The target was a DUF2835 family protein from Gammaproteobacteria: MSNPGPAVSSIDVRLSIPAQEYLRLYQSGVANVSAVAVDGRRVQFPSRALRPFVTHQGVVGMFRLYLDEDNRLVNLVRV

The starting antibody Fv, with heavy (HC) and light (LC) chains each numbered sequentially, was: VH: EVQLLESGGDLIQPGGSLRLSCAASGVTVSNYLMSWVRQAPGKGLEWVSIIDIGGTTHYADSVKGRFTISRDNSKNTLYLQMHSLRAEDTAVYYCARSALFYGMDVWGKGTTVTVSS VL: DIVMTQSPSFLSASVGDRVTITCRASQGIDKYLAWYQQKPGKAPKLLIQAASTLQSGVPSRFSGSGSGTEFTLTISSLQPEDFATYYCQQADDYPYTFGQGTKVEIK

The two are predicted to dock like this:
Amino acid sequence: MSNPGPAVSSIDVRLSIPAQEYLRLYQSGVANVSAVAVDGRRVQFPSRALRPFVTHQGVVGMFRLYLDEDNRLVNLVRV
Amino acid sequence: EVQLLESGGDLIQPGGSLRLSCAASGVTVSNYLMSWVRQAPGKGLEWVSIIDIGGTTHYADSVKGRFTISRDNSKNTLYLQMHSLRAEDTAVYYCARSALFYGMDVWGKGTTVTVSS
Amino acid sequence: DIVMTQSPSFLSASVGDRVTITCRASQGIDKYLAWYQQKPGKAPKLLIQAASTLQSGVPSRFSGSGSGTEFTLTISSLQPEDFATYYCQQADDYPYTFGQGTKVEIK
């Protein structure tokens, strides 16, 4: 499996994941988070991509997923 | 063909400043995560800094507050601005194409920085 | 910071030998580990990513395994062009960190 290609699109998602729920996903080996984007599309992406944004309140905020032409995650940032 | 070419390495005195450049071709740097990695003479590799697609930057502790990674998308070029240089910053500096959760699959040839009295 | 520790630091071997290099992470990094080869005067070359995925153009005598904290790079039959220094690198969390390197020398 090669590295993702260049980012050519993005999707914004609003997340509100309680800290205990995120820890459960991370520790149990559940690899992906599912969410509904602000435009209504359903998306899945690796739960470990959210680790930089975890606080005592969990993962809360608006996030932008940068995707390559095969819809692979290139980058995830808080917006 | 994807190529990265570093430049700007020089001999500099302690406390000095230097800006390294990494010119890219065959790849648009703003669509990837990009890193600087350095290697002191006879030593191992040390990751220095990364800039992500959103412009967020991260640094190794050894360079925080002294080095700034940036890019100029119109020139398709990555930069490393270095200040307050120390002898221990002496190294070959590589730029590299990075990816979230993946290895660095494209590397430049390196540019040499020597910090000496 | 995640500390990556390679073993051994130096390895003397003959052409045809099976060579195993280990890399230990100070905390779990799932499969997010890369292996690089570096020859004197050259930039590192990515060999393996995601612990076990061989990069295009890398000979099949190279293989990687492991997850969590323990990882290995294996060269099944060492060739003259494989005498180099090998590095592991975790790609799980910032700052990214490399192992100290393993120099493989001809015996």

All structures, and all verdicts on whether a change strengthened, weakened or maintained binding, were computed rather than measured.

The first variant carried LC Ile29Leu, in CDR-L1, where isoleucine only grazed target Arg48. Predicted binding was unchanged, and the starting design remained the template, the best design so far. Leucine grazed the same arginine, probably too lightly for its shape to matter.

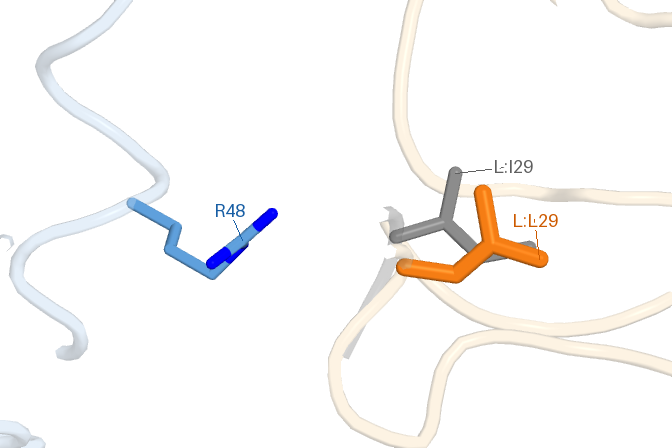
LC Ile29Leu beside target Arg48, with the old side chain gray, the new one orange and the target blue. Here and below, any dashes link polar atoms that lie close in one sampled model; the discussion ignores those that don't recur across predictions.

HC Asp52Gln replaced a CDR-H2 aspartate that rested against target Asn75. The result was a predicted loss, and the change was dropped. The longer glutamine also reached target Val77, while HC Leu100 gained target Leu73 and HC Ala99 lost target Asn3. These shifts did not clearly explain the loss.

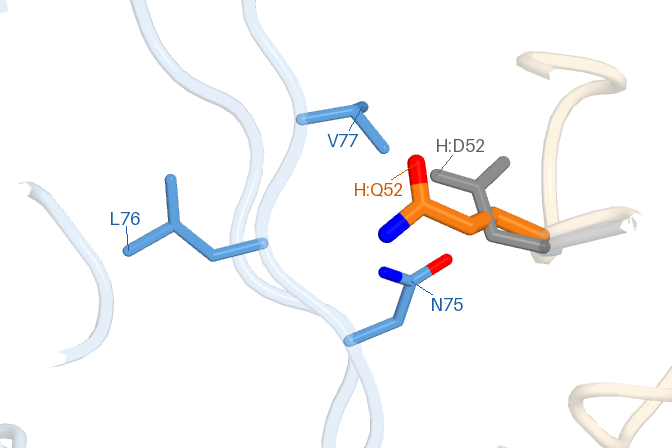
HC Asp52Gln with target Asn75, Leu76 and Val77.

HC Ile53Val + LC Asp30Phe + LC Asp93Glu altered three loops. HC Ile53 had touched target Tyr66, Val74 and Asn75, while LC Asp30 and Asp93 lay against target Arg48 and Arg51, respectively. Predicted binding improved, and this variant became the template. The valine traded target Val74 for Ala7, the phenylalanine met target Gly29 and Arg48, and the glutamate formed a salt bridge with target Arg51, which lost its hydrogen bond to the LC Asp92 backbone. Aromatic packing or the longer acid may have helped, but no change could be credited alone.

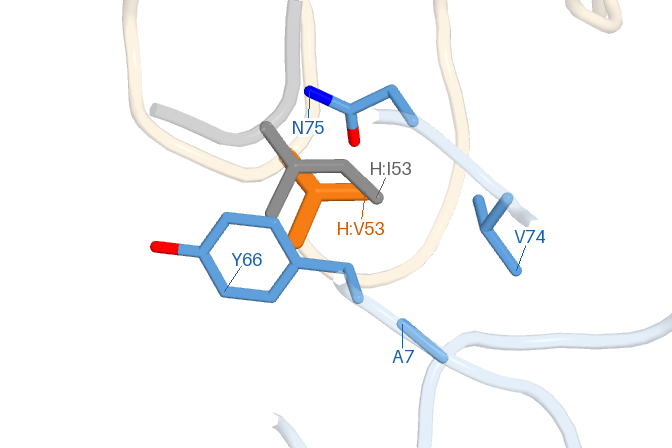
HC Ile53Val with target Ala7, Tyr66, Val74 and Asn75.

HC Gly103Asn added a side chain in CDR-H3, where the backbone hydrogen-bonded to target Asn3. A large predicted loss followed, so glycine stayed. The complex could not be modelled reliably; the position may lack room for a side chain or need a backbone shape that favors glycine.

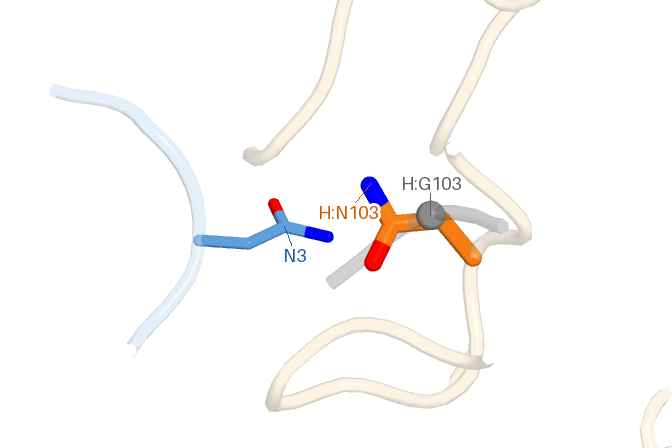
HC Gly103Asn, overlaid on the template's pose, near target Asn3.

LC Glu93Trp replaced the CDR-L3 glutamate that paired with target Arg51. Predicted binding held steady, and the template was retained. Tryptophan leaned on target Pro52 instead, and the HC Gly103 hydrogen bond to target Asn3 disappeared. Either the new packing compensated, or the lost interactions contributed little.

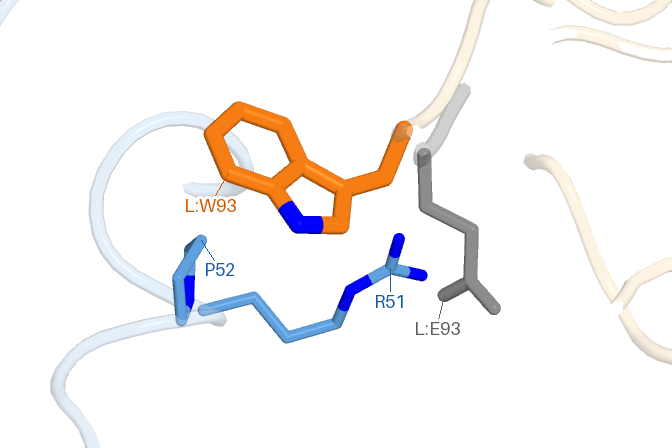
LC Glu93Trp with target Arg51 and Pro52.

HC Leu100Asp changed a CDR-H3 leucine in light contact with target Ala49, Leu73, Val74 and Asn75. It was predicted to diminish binding sharply and was discarded. No dependable pose emerged. Burying a charge among these mostly nonpolar neighbors would probably be costly, however sparse the leucine's contacts looked.

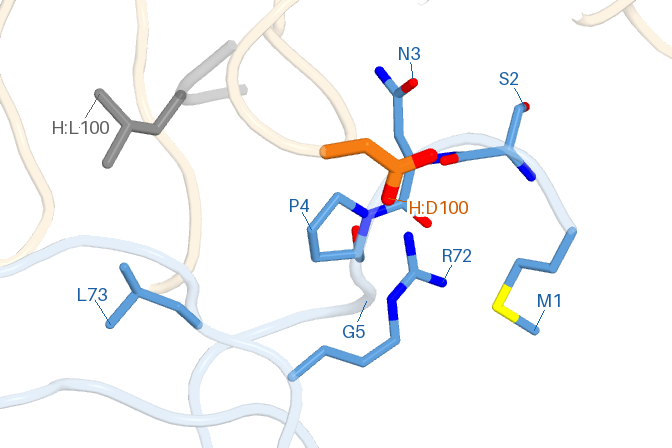
HC Leu100Asp, overlaid on the template's pose, with target Met1 through Gly5, Arg72 and Leu73.

LC Tyr32Trp enlarged a CDR-L1 ring that lay against target Arg48. Predicted binding was reduced, and tyrosine was kept. Tryptophan merely brushed target Pro46 and Arg48, while HC Tyr102 and Gly103 lost contacts with target Asn3. The bigger ring apparently fitted less well beside the arginine.

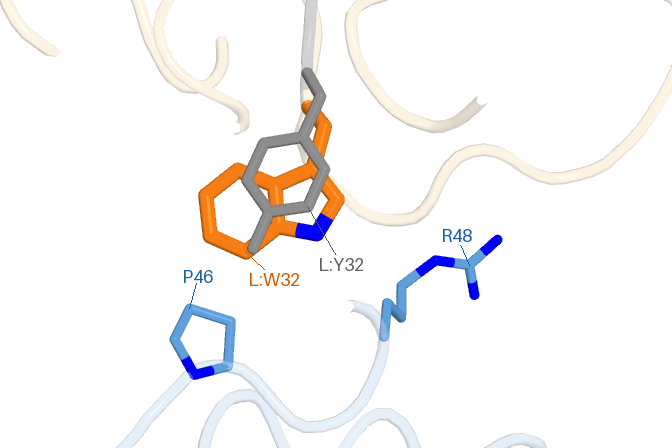
LC Tyr32Trp with target Pro46 and Arg48.

HC Phe101Asp replaced the CDR-H3 ring covering target Pro46, Arg48 and Ala49, where a strand led into a helix. This brought a predicted loss and was not adopted. Aspartate formed a salt bridge with target Arg48 but gave up the proline and alanine. LC Phe30 moved from that arginine to target Tyr26 and Ser28, and LC Tyr32 hydrogen-bonded to the target Gly29 backbone. Charge pairing seemingly could not replace the nonpolar cover.

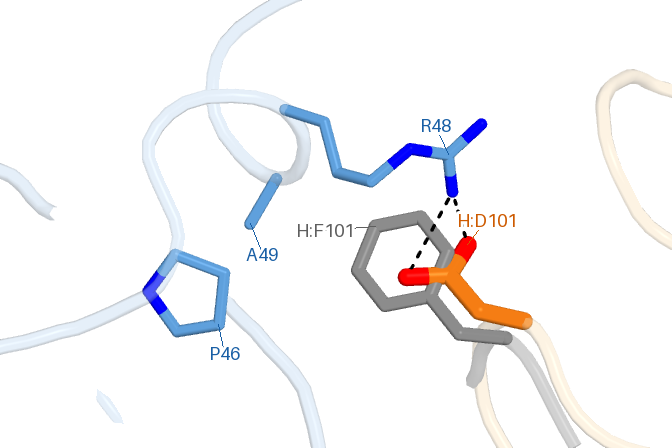
HC Phe101Asp with target Pro46, Arg48 and Ala49.

LC Gln27Lys changed a CDR-L1 residue that just reached target Arg51. With predicted binding about the same, the template stood. Lysine found no lasting target contact, although the LC Asp92 backbone regained its hydrogen bond to that arginine. The position appeared peripheral.

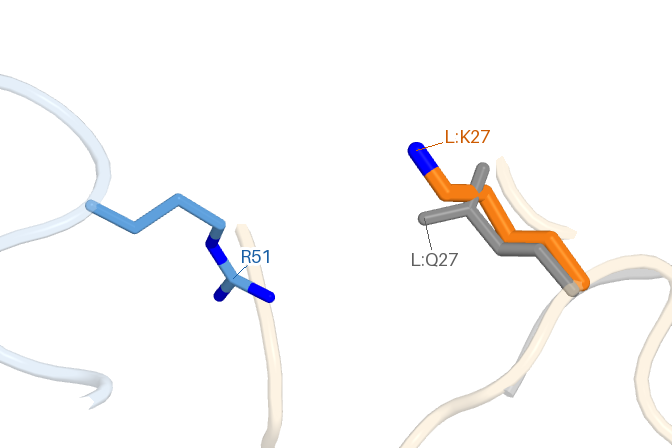
LC Gln27Lys near target Arg51.

HC Asn31Leu replaced a CDR-H1 asparagine that sat against target Pro6 and shared a backbone-to-backbone hydrogen bond with target Ala7. It was predicted to boost binding and entered the template. Leucine kept both contacts, so the likely benefit was a nonpolar side chain better matched to the proline ring.

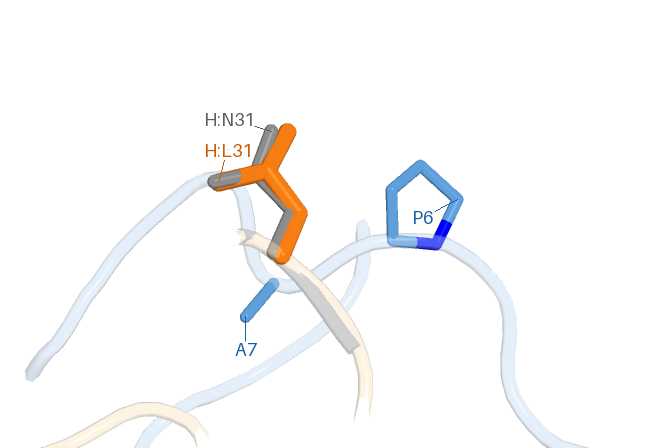
HC Asn31Leu with target Pro6 and Ala7.

LC Tyr32Trp was then tried on this template, where tyrosine still rested on target Arg48. The outcome was again a predicted loss, and tyrosine stayed. Tryptophan only skimmed target Pro46 and Arg48, though LC Phe30 picked up target Gly29. The repeat supported a poor local fit.

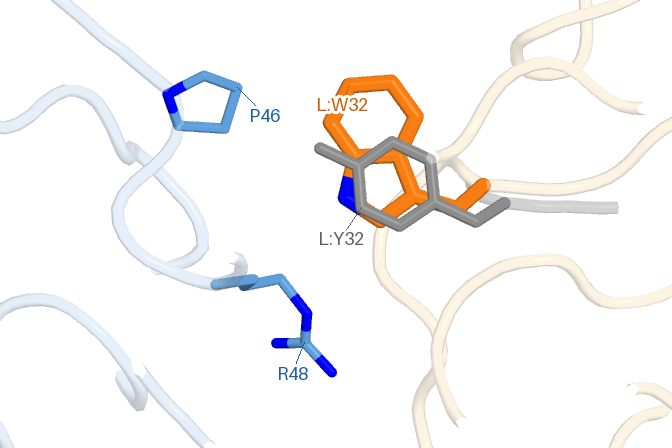
LC Tyr32Trp beside target Pro46 and Arg48.

HC Leu31Pro exchanged the leucine that met target Pro6 and bonded through its backbone to target Ala7. Predicted binding fell, so leucine was retained. Proline preserved both interactions and added packing against the alanine. The contacts did not explain the loss, though proline's rigid ring may have strained the loop.

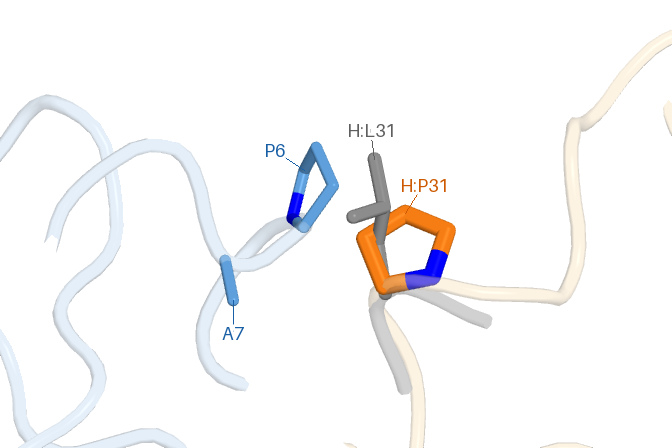
HC Leu31Pro with target Pro6 and Ala7.

HC Phe101Val put a smaller hydrophobic residue in place of the ring over target Pro46, Arg48 and Ala49. The predicted loss was large, and the change was rejected. No trustworthy structure was obtained. Together with the aspartate result, this suggested that the patch needed a broad ring, beyond simple hydrophobicity.

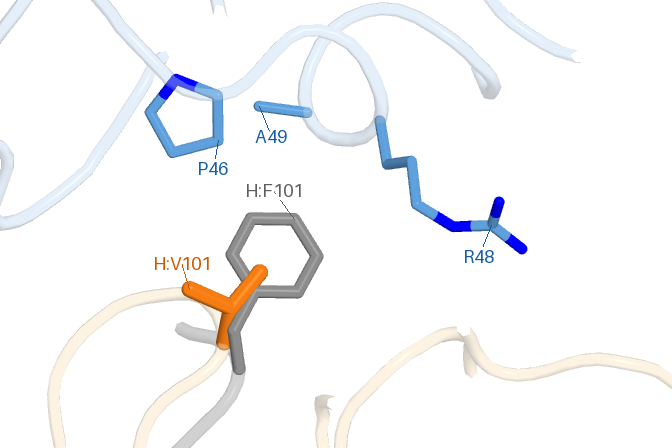
HC Phe101Val with target Pro46, Arg48 and Ala49.

HC Ala99Ile enlarged a CDR-H3 residue touching target Asn3. Predicted binding was unchanged, and alanine remained. Isoleucine kept that contact, but HC Gly103 lost its hydrogen bond to the asparagine, HC Asp105 stopped packing against it, and HC Tyr102 left target Pro4. Any benefit of extra bulk may have been offset nearby.

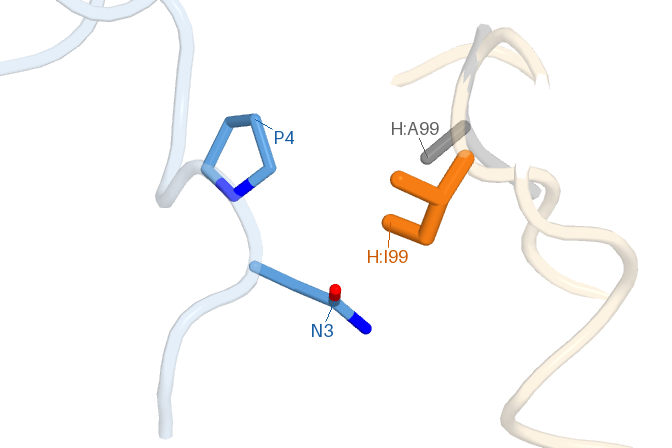
HC Ala99Ile with target Asn3 and Pro4.

HC Gly54Met changed a CDR-H2 glycine at the fringe of target Tyr66 and Asn75. It was predicted to diminish binding and was set aside. Methionine packed against target Tyr66 and Val77, and HC Leu100 gained target Leu73. Added contacts could not account for the loss; perhaps the turn depended on glycine's flexibility.

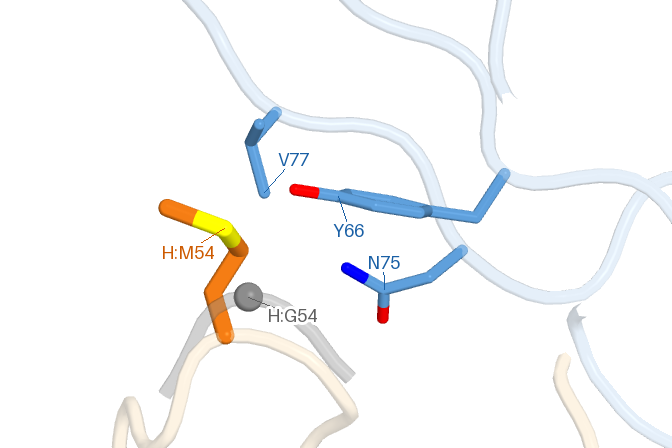
HC Gly54Met with target Tyr66, Asn75 and Val77.

HC Leu31Tyr + HC Leu33Ile + LC Tyr32Leu changed the residues lying against target Pro6, target Val74 and Asn75, and target Arg48, respectively. Predicted binding was greatly reduced, and none was kept. The variant could not be placed reliably on the target. Packing may have suffered at any of the three sites, and their effects could not be separated.

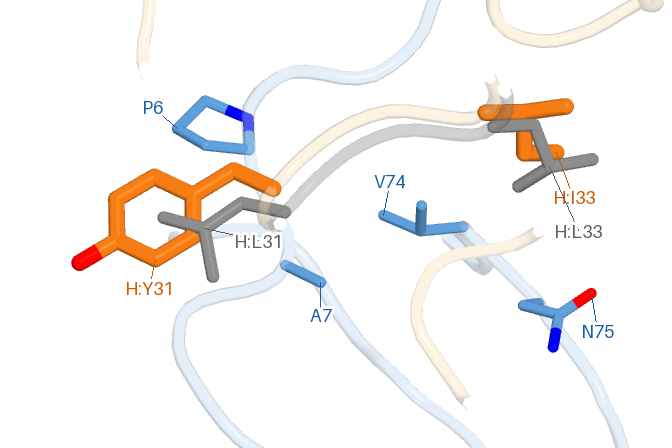
HC Leu31Tyr + HC Leu33Ile, overlaid on the template's pose, with target Pro6, Ala7, Val74 and Asn75.

HC Asp52Gln was tried on the current template, where aspartate both touched and hydrogen-bonded to target Asn75. This time it gave a predicted gain and was adopted. Glutamine kept the packing without the hydrogen bond, while HC Val53 stopped packing against target Asn75 and HC Asp105 against target Asn3. The contacts did not explain the gain. The reversal may have reflected the changes adopted in between, including the adjacent HC Ile53Val, but no variant isolated the cause.

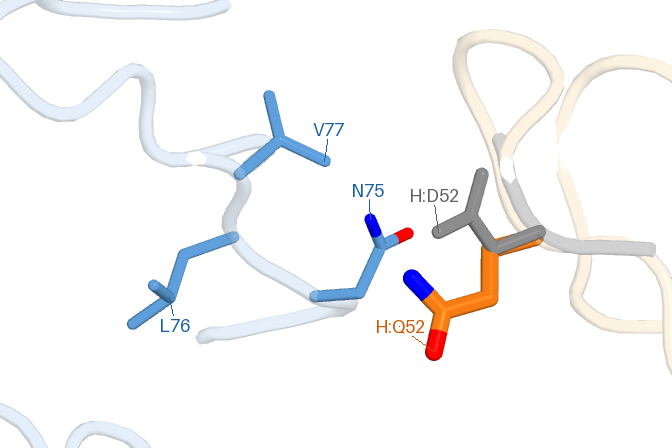
HC Asp52Gln beside target Asn75, Leu76 and Val77.

That variant was the best overall, with a large predicted gain over the start and a confidently modelled interface. It carried HC Asn31Leu + HC Asp52Gln + HC Ile53Val + LC Asp30Phe + LC Asp93Glu, giving the sequence: VH: EVQLLESGGDLIQPGGSLRLSCAASGVTVSLYLMSWVRQAPGKGLEWVSIIQVGGTTHYADSVKGRFTISRDNSKNTLYLQMHSLRAEDTAVYYCARSALFYGMDVWGKGTTVTVSS VL: DIVMTQSPSFLSASVGDRVTITCRASQGIFKYLAWYQQKPGKAPKLLIQAASTLQSGVPSRFSGSGSGTEFTLTISSLQPEDFATYYCQQADEYPYTFGQGTKVEIK

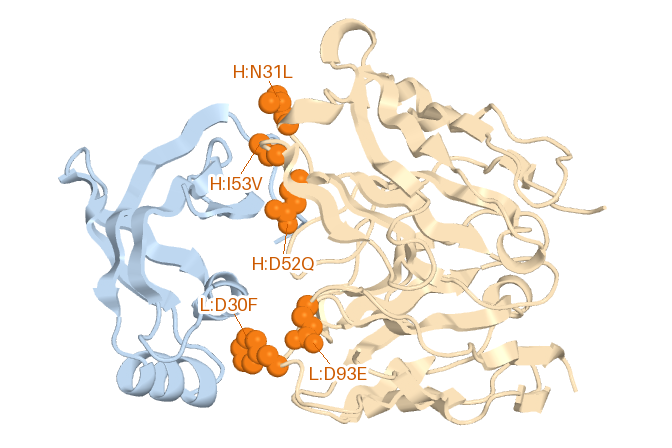
The whole final complex, with the target pale blue, the binder pale orange and side chains that differ from the start as orange spheres.

The predictions favored a binder that engaged three parts of the target. Along the target's N-terminal loop, they favored leucine at HC 31 against target Pro6 and glycine at HC 103 beside target Asn3, with HC Tyr32 and Tyr102 supplying further packing. Around the target strand bearing Val74 and Asn75, the best design used nonpolar HC Leu33, Val53 and Leu100, with glutamine at HC 52 preferred only in the later template. At the target helix, it surrounded Arg48 with the rings of HC Phe101, LC Phe30 and LC Tyr32, while acidic LC Asp92 paired with target Arg48 and Arg51. LC Glu93 also paired with the latter, but tryptophan served about as well.

The changes to avoid, by these predictions, were aspartate at HC 100, a small or acidic replacement for HC Phe101, tryptophan at LC 32, proline at HC 31, and the side chains tried in place of HC Gly54 and Gly103. Well-fitted nonpolar and aromatic packing appeared to matter more than an added contact or salt bridge, and a change's value could depend on the template that received it.